The target was DNA-deoxyinosine glycosylase from Erysipelotrichaceae.

Target sequence: MVHKQEKVTHPFPPLCDSESRVLILGSFPSAVSREQGFYYANRTNRFWPVLSEVFEEEITDRAEFCHRHHLALWDVIASCTISGSSDASIHDAVPNPIADLVKDLPVKKIFTTGKLAYRLYERYIDCGIEVIGLPSTSSANARMSLEDLVSEYRKIRIYAEQKN

Starting minibinder sequence: SEAEELMERLLEAMRRALRENRSRLWYALYLMKRNLKAILSAGEDYFTDEDFAYVAEEVKGSPGAGREVRRAFEEFRRILERHRRRRRRR

Every structure and binding outcome here was predicted by computation, not measured.

## Design 1: Position 27

The starting sequence served as the first template, the best design so far. In its second helix, the first substitution changed tyrosine 27 to tryptophan. Tyr27 had rested against the target's Pro13 and Trp74.

The variant, modelled in complex with the target, was seemingly a weaker binder and was dropped. It could not be placed reliably, so its contacts were unknown, but the larger ring may have fitted poorly.

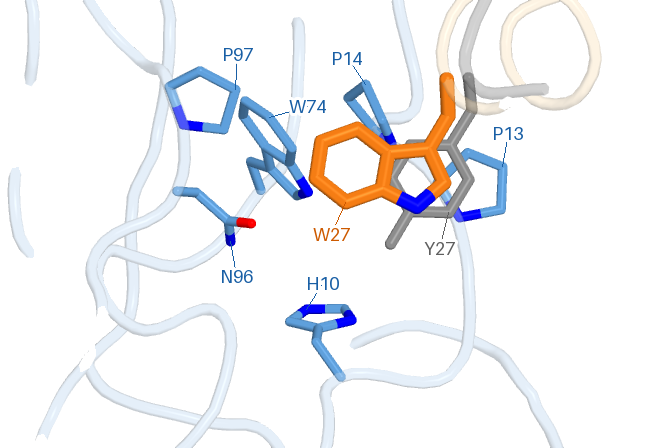
Tyrosine 27 to tryptophan, with the old side chain in gray, the new one in orange and target residues, including Pro13, Pro14 and Trp74, in blue. The close-ups each come from a single predicted structure, whose polar contacts are dashed; the text counts only contacts that most of the models share.

## Design 2: Position 26

The next design changed the neighbouring tryptophan 26 to phenylalanine. Trp26 had lain against the target's Pro14, Trp74 and Leu101.

With phenylalanine in place, predicted binding fell, and the template stood. No dependable arrangement of the complex emerged. A single ring was perhaps too small to span this nonpolar patch.

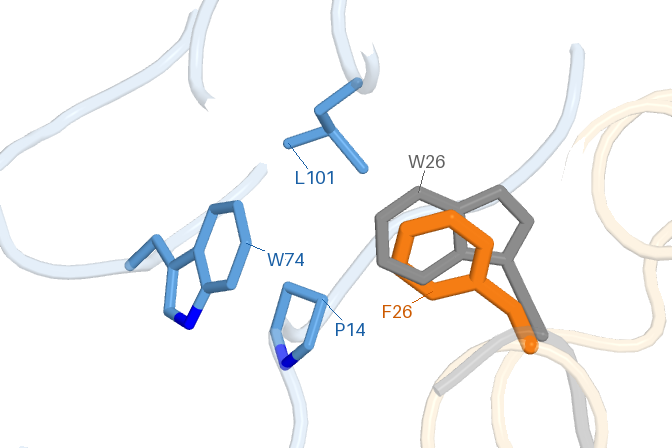
Tryptophan 26 to phenylalanine, beside target Pro14, Trp74 and Leu101.

## Design 3: Position 18

In the binder's first helix, leucine 18 was changed to histidine. Leu18 had touched the target's Leu101 and Leu105.

Binding to the target dropped, per the model, so leucine stayed. The variant's placement was uncertain, but a polar ring was probably a poor partner for the target's leucines.

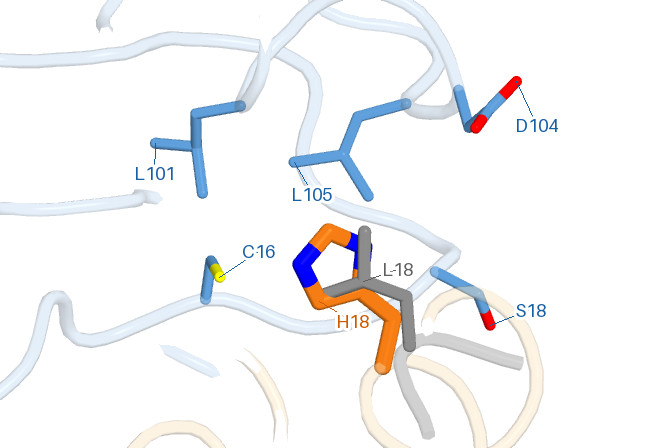
Leucine 18 to histidine, near target Leu101, Asp104 and Leu105.

## Design 4: Position 23

This design changed serine 23 to glutamine, early in the binder's second helix. Ser23 had formed a hydrogen bond with the backbone of target Pro14.

The modelled variant was seemingly a far weaker binder and was discarded. It found no reliable position on the target, possibly because a long, flexible side chain lacked room so close to the target's backbone.

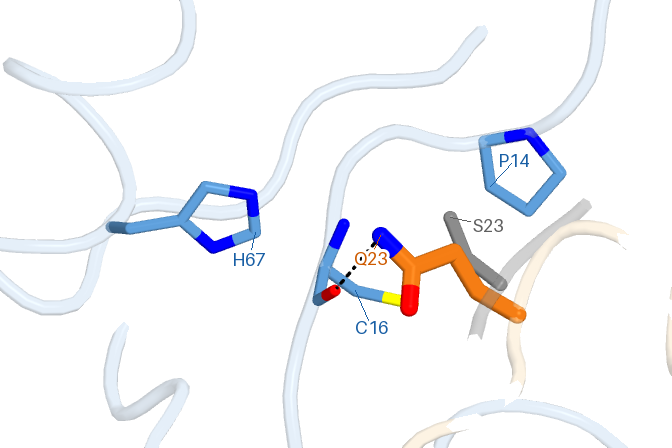
Serine 23 to glutamine, with target Pro14, Cys16 and His67.

## Design 5: Position 52

In the binder's third helix, phenylalanine 52 was changed to glutamate. Phe52 had made no consistent contact with the target.

With glutamate in place, predicted binding stayed about level, and the template was kept. Glu52 did not engage the target either, which probably explained why so different a side chain mattered so little.

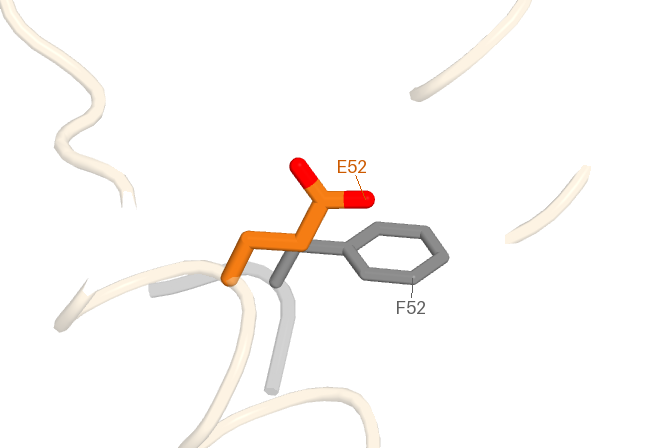
Phenylalanine 52 to glutamate, with no target residue near enough to draw.

## Design 6: Positions 19, 21 and 54

Three binder substitutions came together: arginine 19 to alanine in the first helix, asparagine 21 to serine in the following loop, and tyrosine 54 to phenylalanine in the third helix. Arg19 had grazed target Ser18, and Tyr54 had grazed target Pro13. Asn21 had leaned on target Asp17 and hydrogen-bonded to the backbone and side chain of target Ser18.

Binding rose, per the model, and this design became the template. Ala19 remained peripheral, and Ser21 kept the asparagine's contacts. Phe54 now sat against target Pro13, as did the binder's unchanged Arg24. A shorter loop residue and a less polar ring may have allowed a closer fit, but this design alone could not apportion the credit.

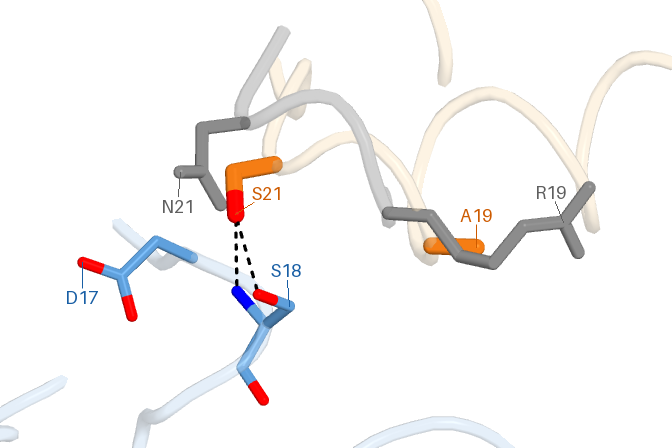
Asparagine 21 to serine and arginine 19 to alanine, beside target Asp17 and Ser18.

## Design 7: Position 23

On the new template, serine 23 was changed to proline, removing the hydroxyl at a position that had hydrogen-bonded to the backbone of target Pro14.

Modelled with the target, the proline variant was seemingly a far stronger binder, and it became the template. Pro23 nestled against target Pro14 and Cys16. Its compact ring probably supplied nonpolar contact worth more than the lost hydrogen bond. Proline is also well suited to a helix's first turn, which it may have stiffened.

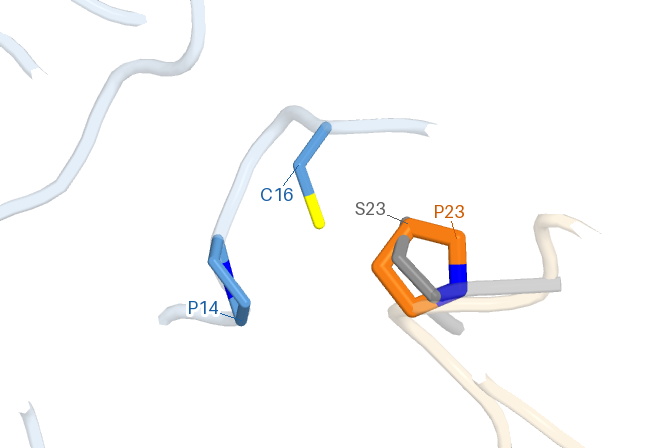
Serine 23 to proline, with target Pro14 and Cys16.

## Design 8: Position 26

Tryptophan 26 to phenylalanine was tried on this template too. Binder Trp26 now reached target Pro97 and Asp100 as well as Pro14, Trp74 and Leu101.

With phenylalanine in place, predicted binding fell sharply, and tryptophan was retained. The complex could not be modelled with confidence. The penalty may have grown because the tryptophan now covered more of the target.

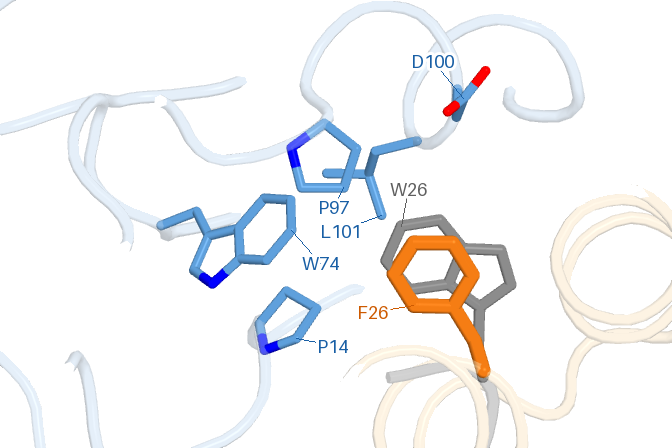
Tryptophan 26 to phenylalanine, among target Pro14, Trp74, Pro97, Asp100 and Leu101.

## Design 9: Position 50

In the binder's third helix, glutamate 50 was changed to asparagine. Glu50 had only brushed target His10 and Pro11.

Binding dropped steeply, per the model, leaving the template unchanged. Asn50 made no lasting contact with the target, and binder Pro23 lost its contact with target Pro14. Glutamate's reach or charge may have mattered, but its faint contacts did not explain so large a loss.

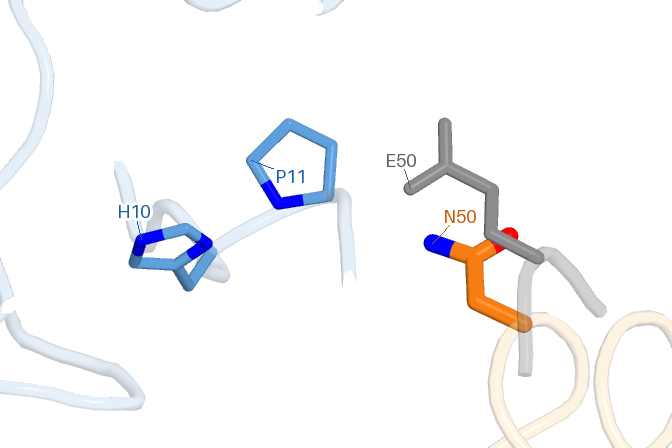
Glutamate 50 to asparagine, near target His10 and Pro11.

## Design 10: Position 26

This design changed the binder's tryptophan 26 to tyrosine, at the patch formed by target Pro14, Trp74, Pro97, Asp100 and Leu101.

The modelled variant appeared to be a much weaker binder and was set aside. As with phenylalanine, its placement was unreliable. An aromatic ring alone seemed insufficient, suggesting that the site needed tryptophan's size and shape.

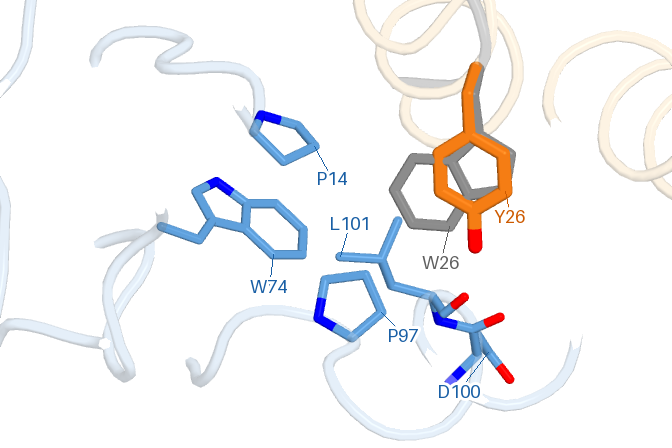
Tryptophan 26 to tyrosine, overlaid on the template's pose, with target Pro14, Trp74 and Leu101.

## Design 11: Position 21

Changing serine 21 to asparagine restored the binder's original loop residue. Ser21 had touched target Asp17 and hydrogen-bonded to target Ser18.

With asparagine back in place, predicted binding fell greatly, so serine stayed. Asn21 kept the hydrogen bonds but lost the Asp17 contact, while binder Pro23 and Arg24 lost their contacts with target Pro14 and Pro13, respectively. This reversal isolated serine's value, at least alongside Pro23. Its small size probably let the nearby helix sit closer to the target.

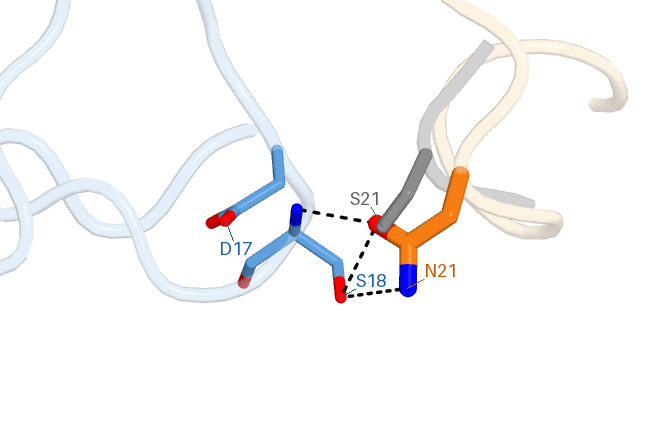
Serine 21 to asparagine, beside target Asp17 and Ser18.

## Design 12: Position 18

Next, the binder's leucine 18, which lay against target Leu101 and Leu105, was changed to arginine.

Binding dropped heavily, according to the model, and the template was kept. No trustworthy pose emerged. Together with the histidine result, this suggested that the target's leucines favored a hydrocarbon partner over a polar or charged one.

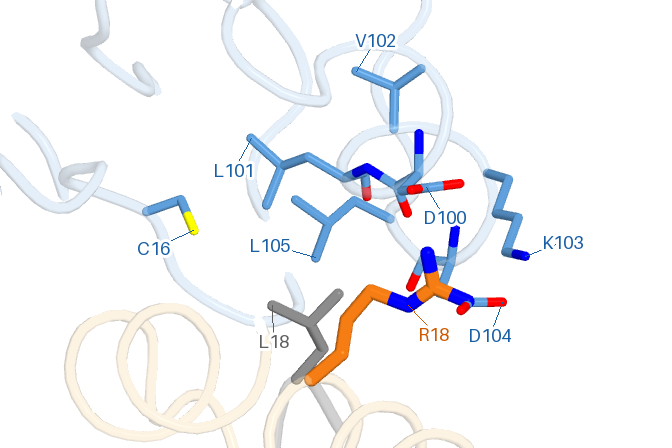
Leucine 18 to arginine, overlaid on the template's pose, near target Leu101, Asp104 and Leu105.

## Design 13: Position 21

In the binder's loop, serine 21 was changed to tyrosine, replacing the residue that met target Asp17 and hydrogen-bonded to target Ser18.

The tyrosine variant, modelled with the target, was seemingly a far weaker binder and was not kept. Its contacts could not be established. Tyrosine also has a hydroxyl, but carries it on a bulky ring that probably could not fit where serine did.

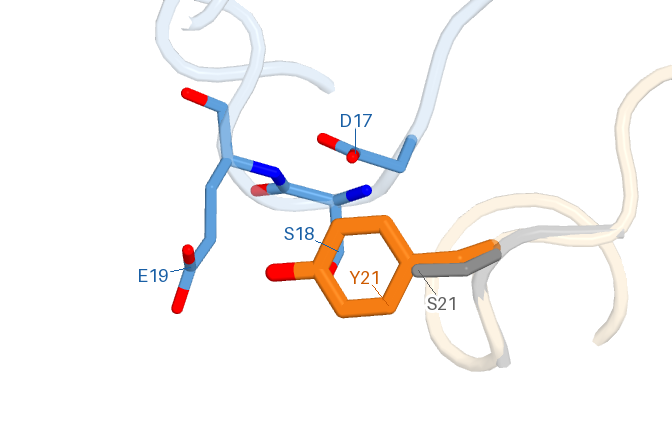
Serine 21 to tyrosine, overlaid on the template's pose, with target Asp17, Ser18 and Glu19.

## Design 14: Position 51

In the binder's third helix, aspartate 51 was changed to methionine. Asp51 had made only glancing contact with target Pro11.

With methionine in place, predicted binding rose, and this design became the template. Met51 settled against Pro11. A longer, nonpolar side chain likely suited the proline ring better than a short, charged one that prefers to stay in water.

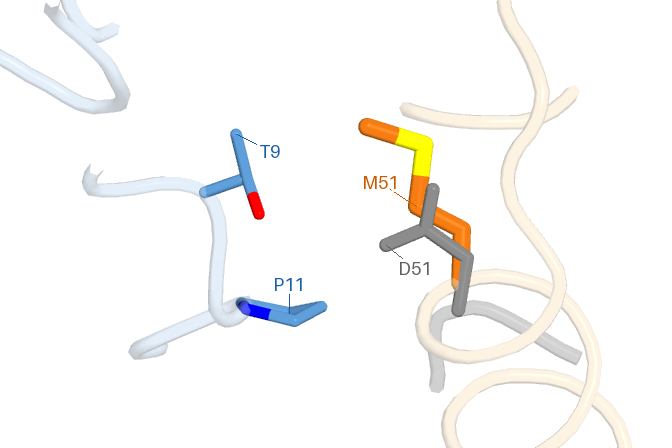
Aspartate 51 to methionine, near target Thr9 and Pro11.

## Design 15: Position 35

This design changed asparagine 35 to serine in the binder's second helix. Asn35 had no persistent partner on the target.

Binding held about steady, per the model, and the substitution was not carried forward. Ser35 likewise stayed out of the interface. Binder Glu50 exchanged the template's hydrogen bond to target His10 for one to target Thr9, apparently at little cost.

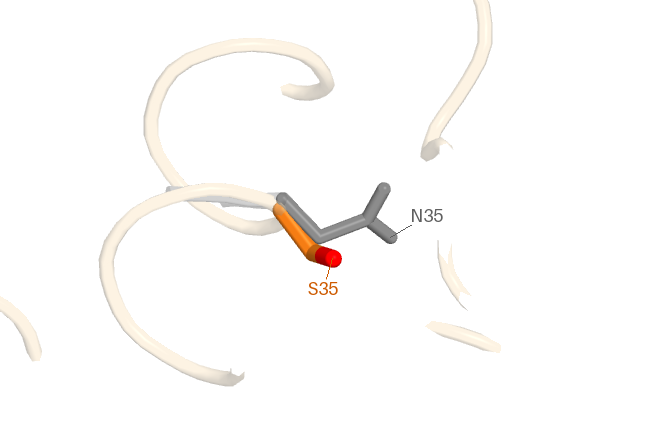
Asparagine 35 to serine, with no target residue close enough to show.

## Design 16: Position 67

In the binder's fourth helix, arginine 67, which had no regular contact with the target, was changed to glutamate.

The modelled variant was seemingly no different as a binder, so the template stood. Glu67 also lay outside the interface, which likely made the charge reversal harmless. Binder Glu50 lost its hydrogen bond to target His10, suggesting that this bond contributed little.

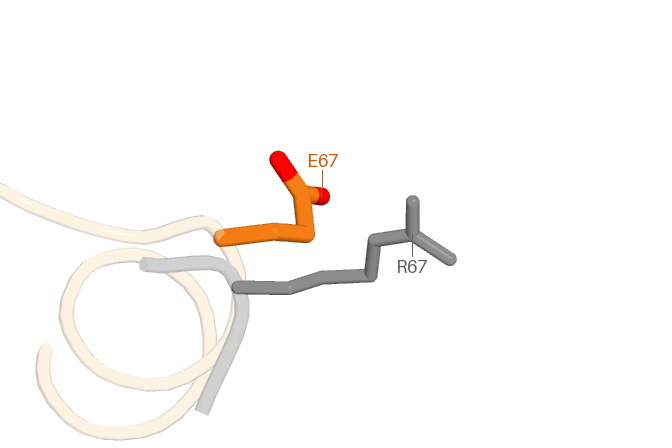
Arginine 67 to glutamate, with no target residue within drawing range.

## Design 17: Position 30

In the binder's second helix, tyrosine 30 was changed to methionine. Tyr30 had rested on target Pro97.

With methionine in place, predicted binding fell, and tyrosine was retained. Met30 still touched Pro97, and new contacts appeared: binder Arg15 met target Asp104, binder Tyr27 hydrogen-bonded to the backbone of target His10, and binder Lys33 formed a salt bridge with target Asp100. However, binder Pro23, Arg24 and Trp26 lost contact with target Pro14, Pro13 and Pro97, respectively. The binder may have shifted, giving up packing against prolines that was worth more than the gains.

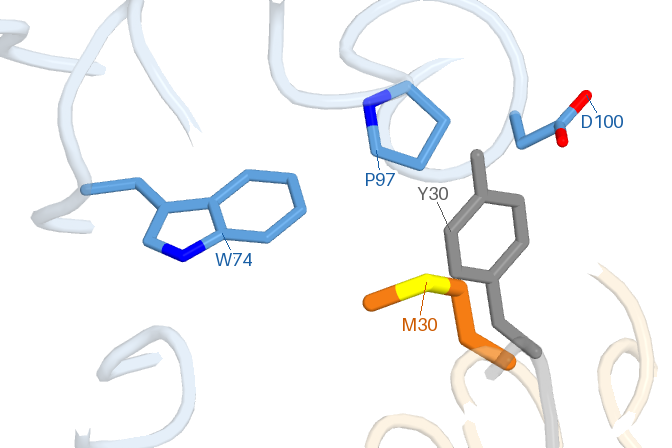
Tyrosine 30 to methionine, with target Trp74, Pro97 and Asp100.

## What the predictions favored

Design 14 was the best overall, with far stronger predicted binding than the start and a confidently modelled interface. It carried arginine 19 to alanine, asparagine 21 to serine, serine 23 to proline, aspartate 51 to methionine and tyrosine 54 to phenylalanine.

Final sequence: SEAEELMERLLEAMRRALAESRPRLWYALYLMKRNLKAILSAGEDYFTDEMFAFVAEEVKGSPGAGREVRRAFEEFRRILERHRRRRRRR

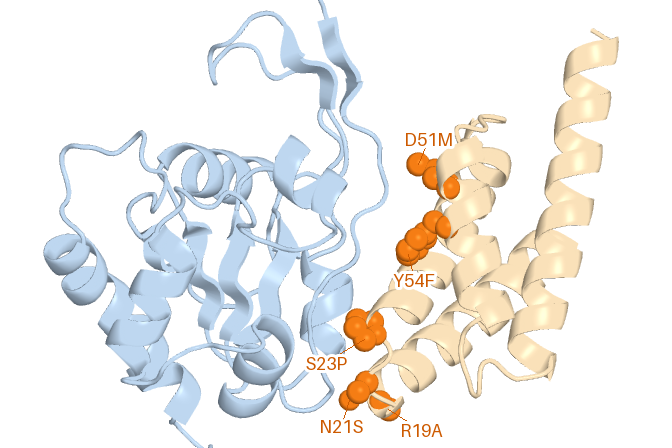
The final complex, with the target in pale blue, the binder in pale orange and the substituted side chains as orange spheres.

The predictions favored close nonpolar packing over the target's proline-rich loops and around its Trp74. The binder's second helix carried the centre of the interface, with a compact proline at 23, a broad tryptophan at 26 and tyrosines at 27 and 30. On one side, binder Leu18 supplied a hydrophobic partner for target Leu101 and Leu105, and a small serine at 21 hydrogen-bonded to target Ser18. On the other, binder Leu31, Met51 and Phe54 covered target Pro11, while binder Arg24 and Phe54 met target Pro13. Glutamate was preferred to asparagine at binder position 50, for reasons that remained unclear.

The predictions argued against smaller rings at binder position 26, a larger ring at 27, methionine at 30, polar or charged groups at 18, bulk at 21 and a long polar side chain at 23. Substitutions outside the interface, at 35, 52 and 67, made little difference, and extra polar contacts did not appear to make up for lost packing against the target's prolines.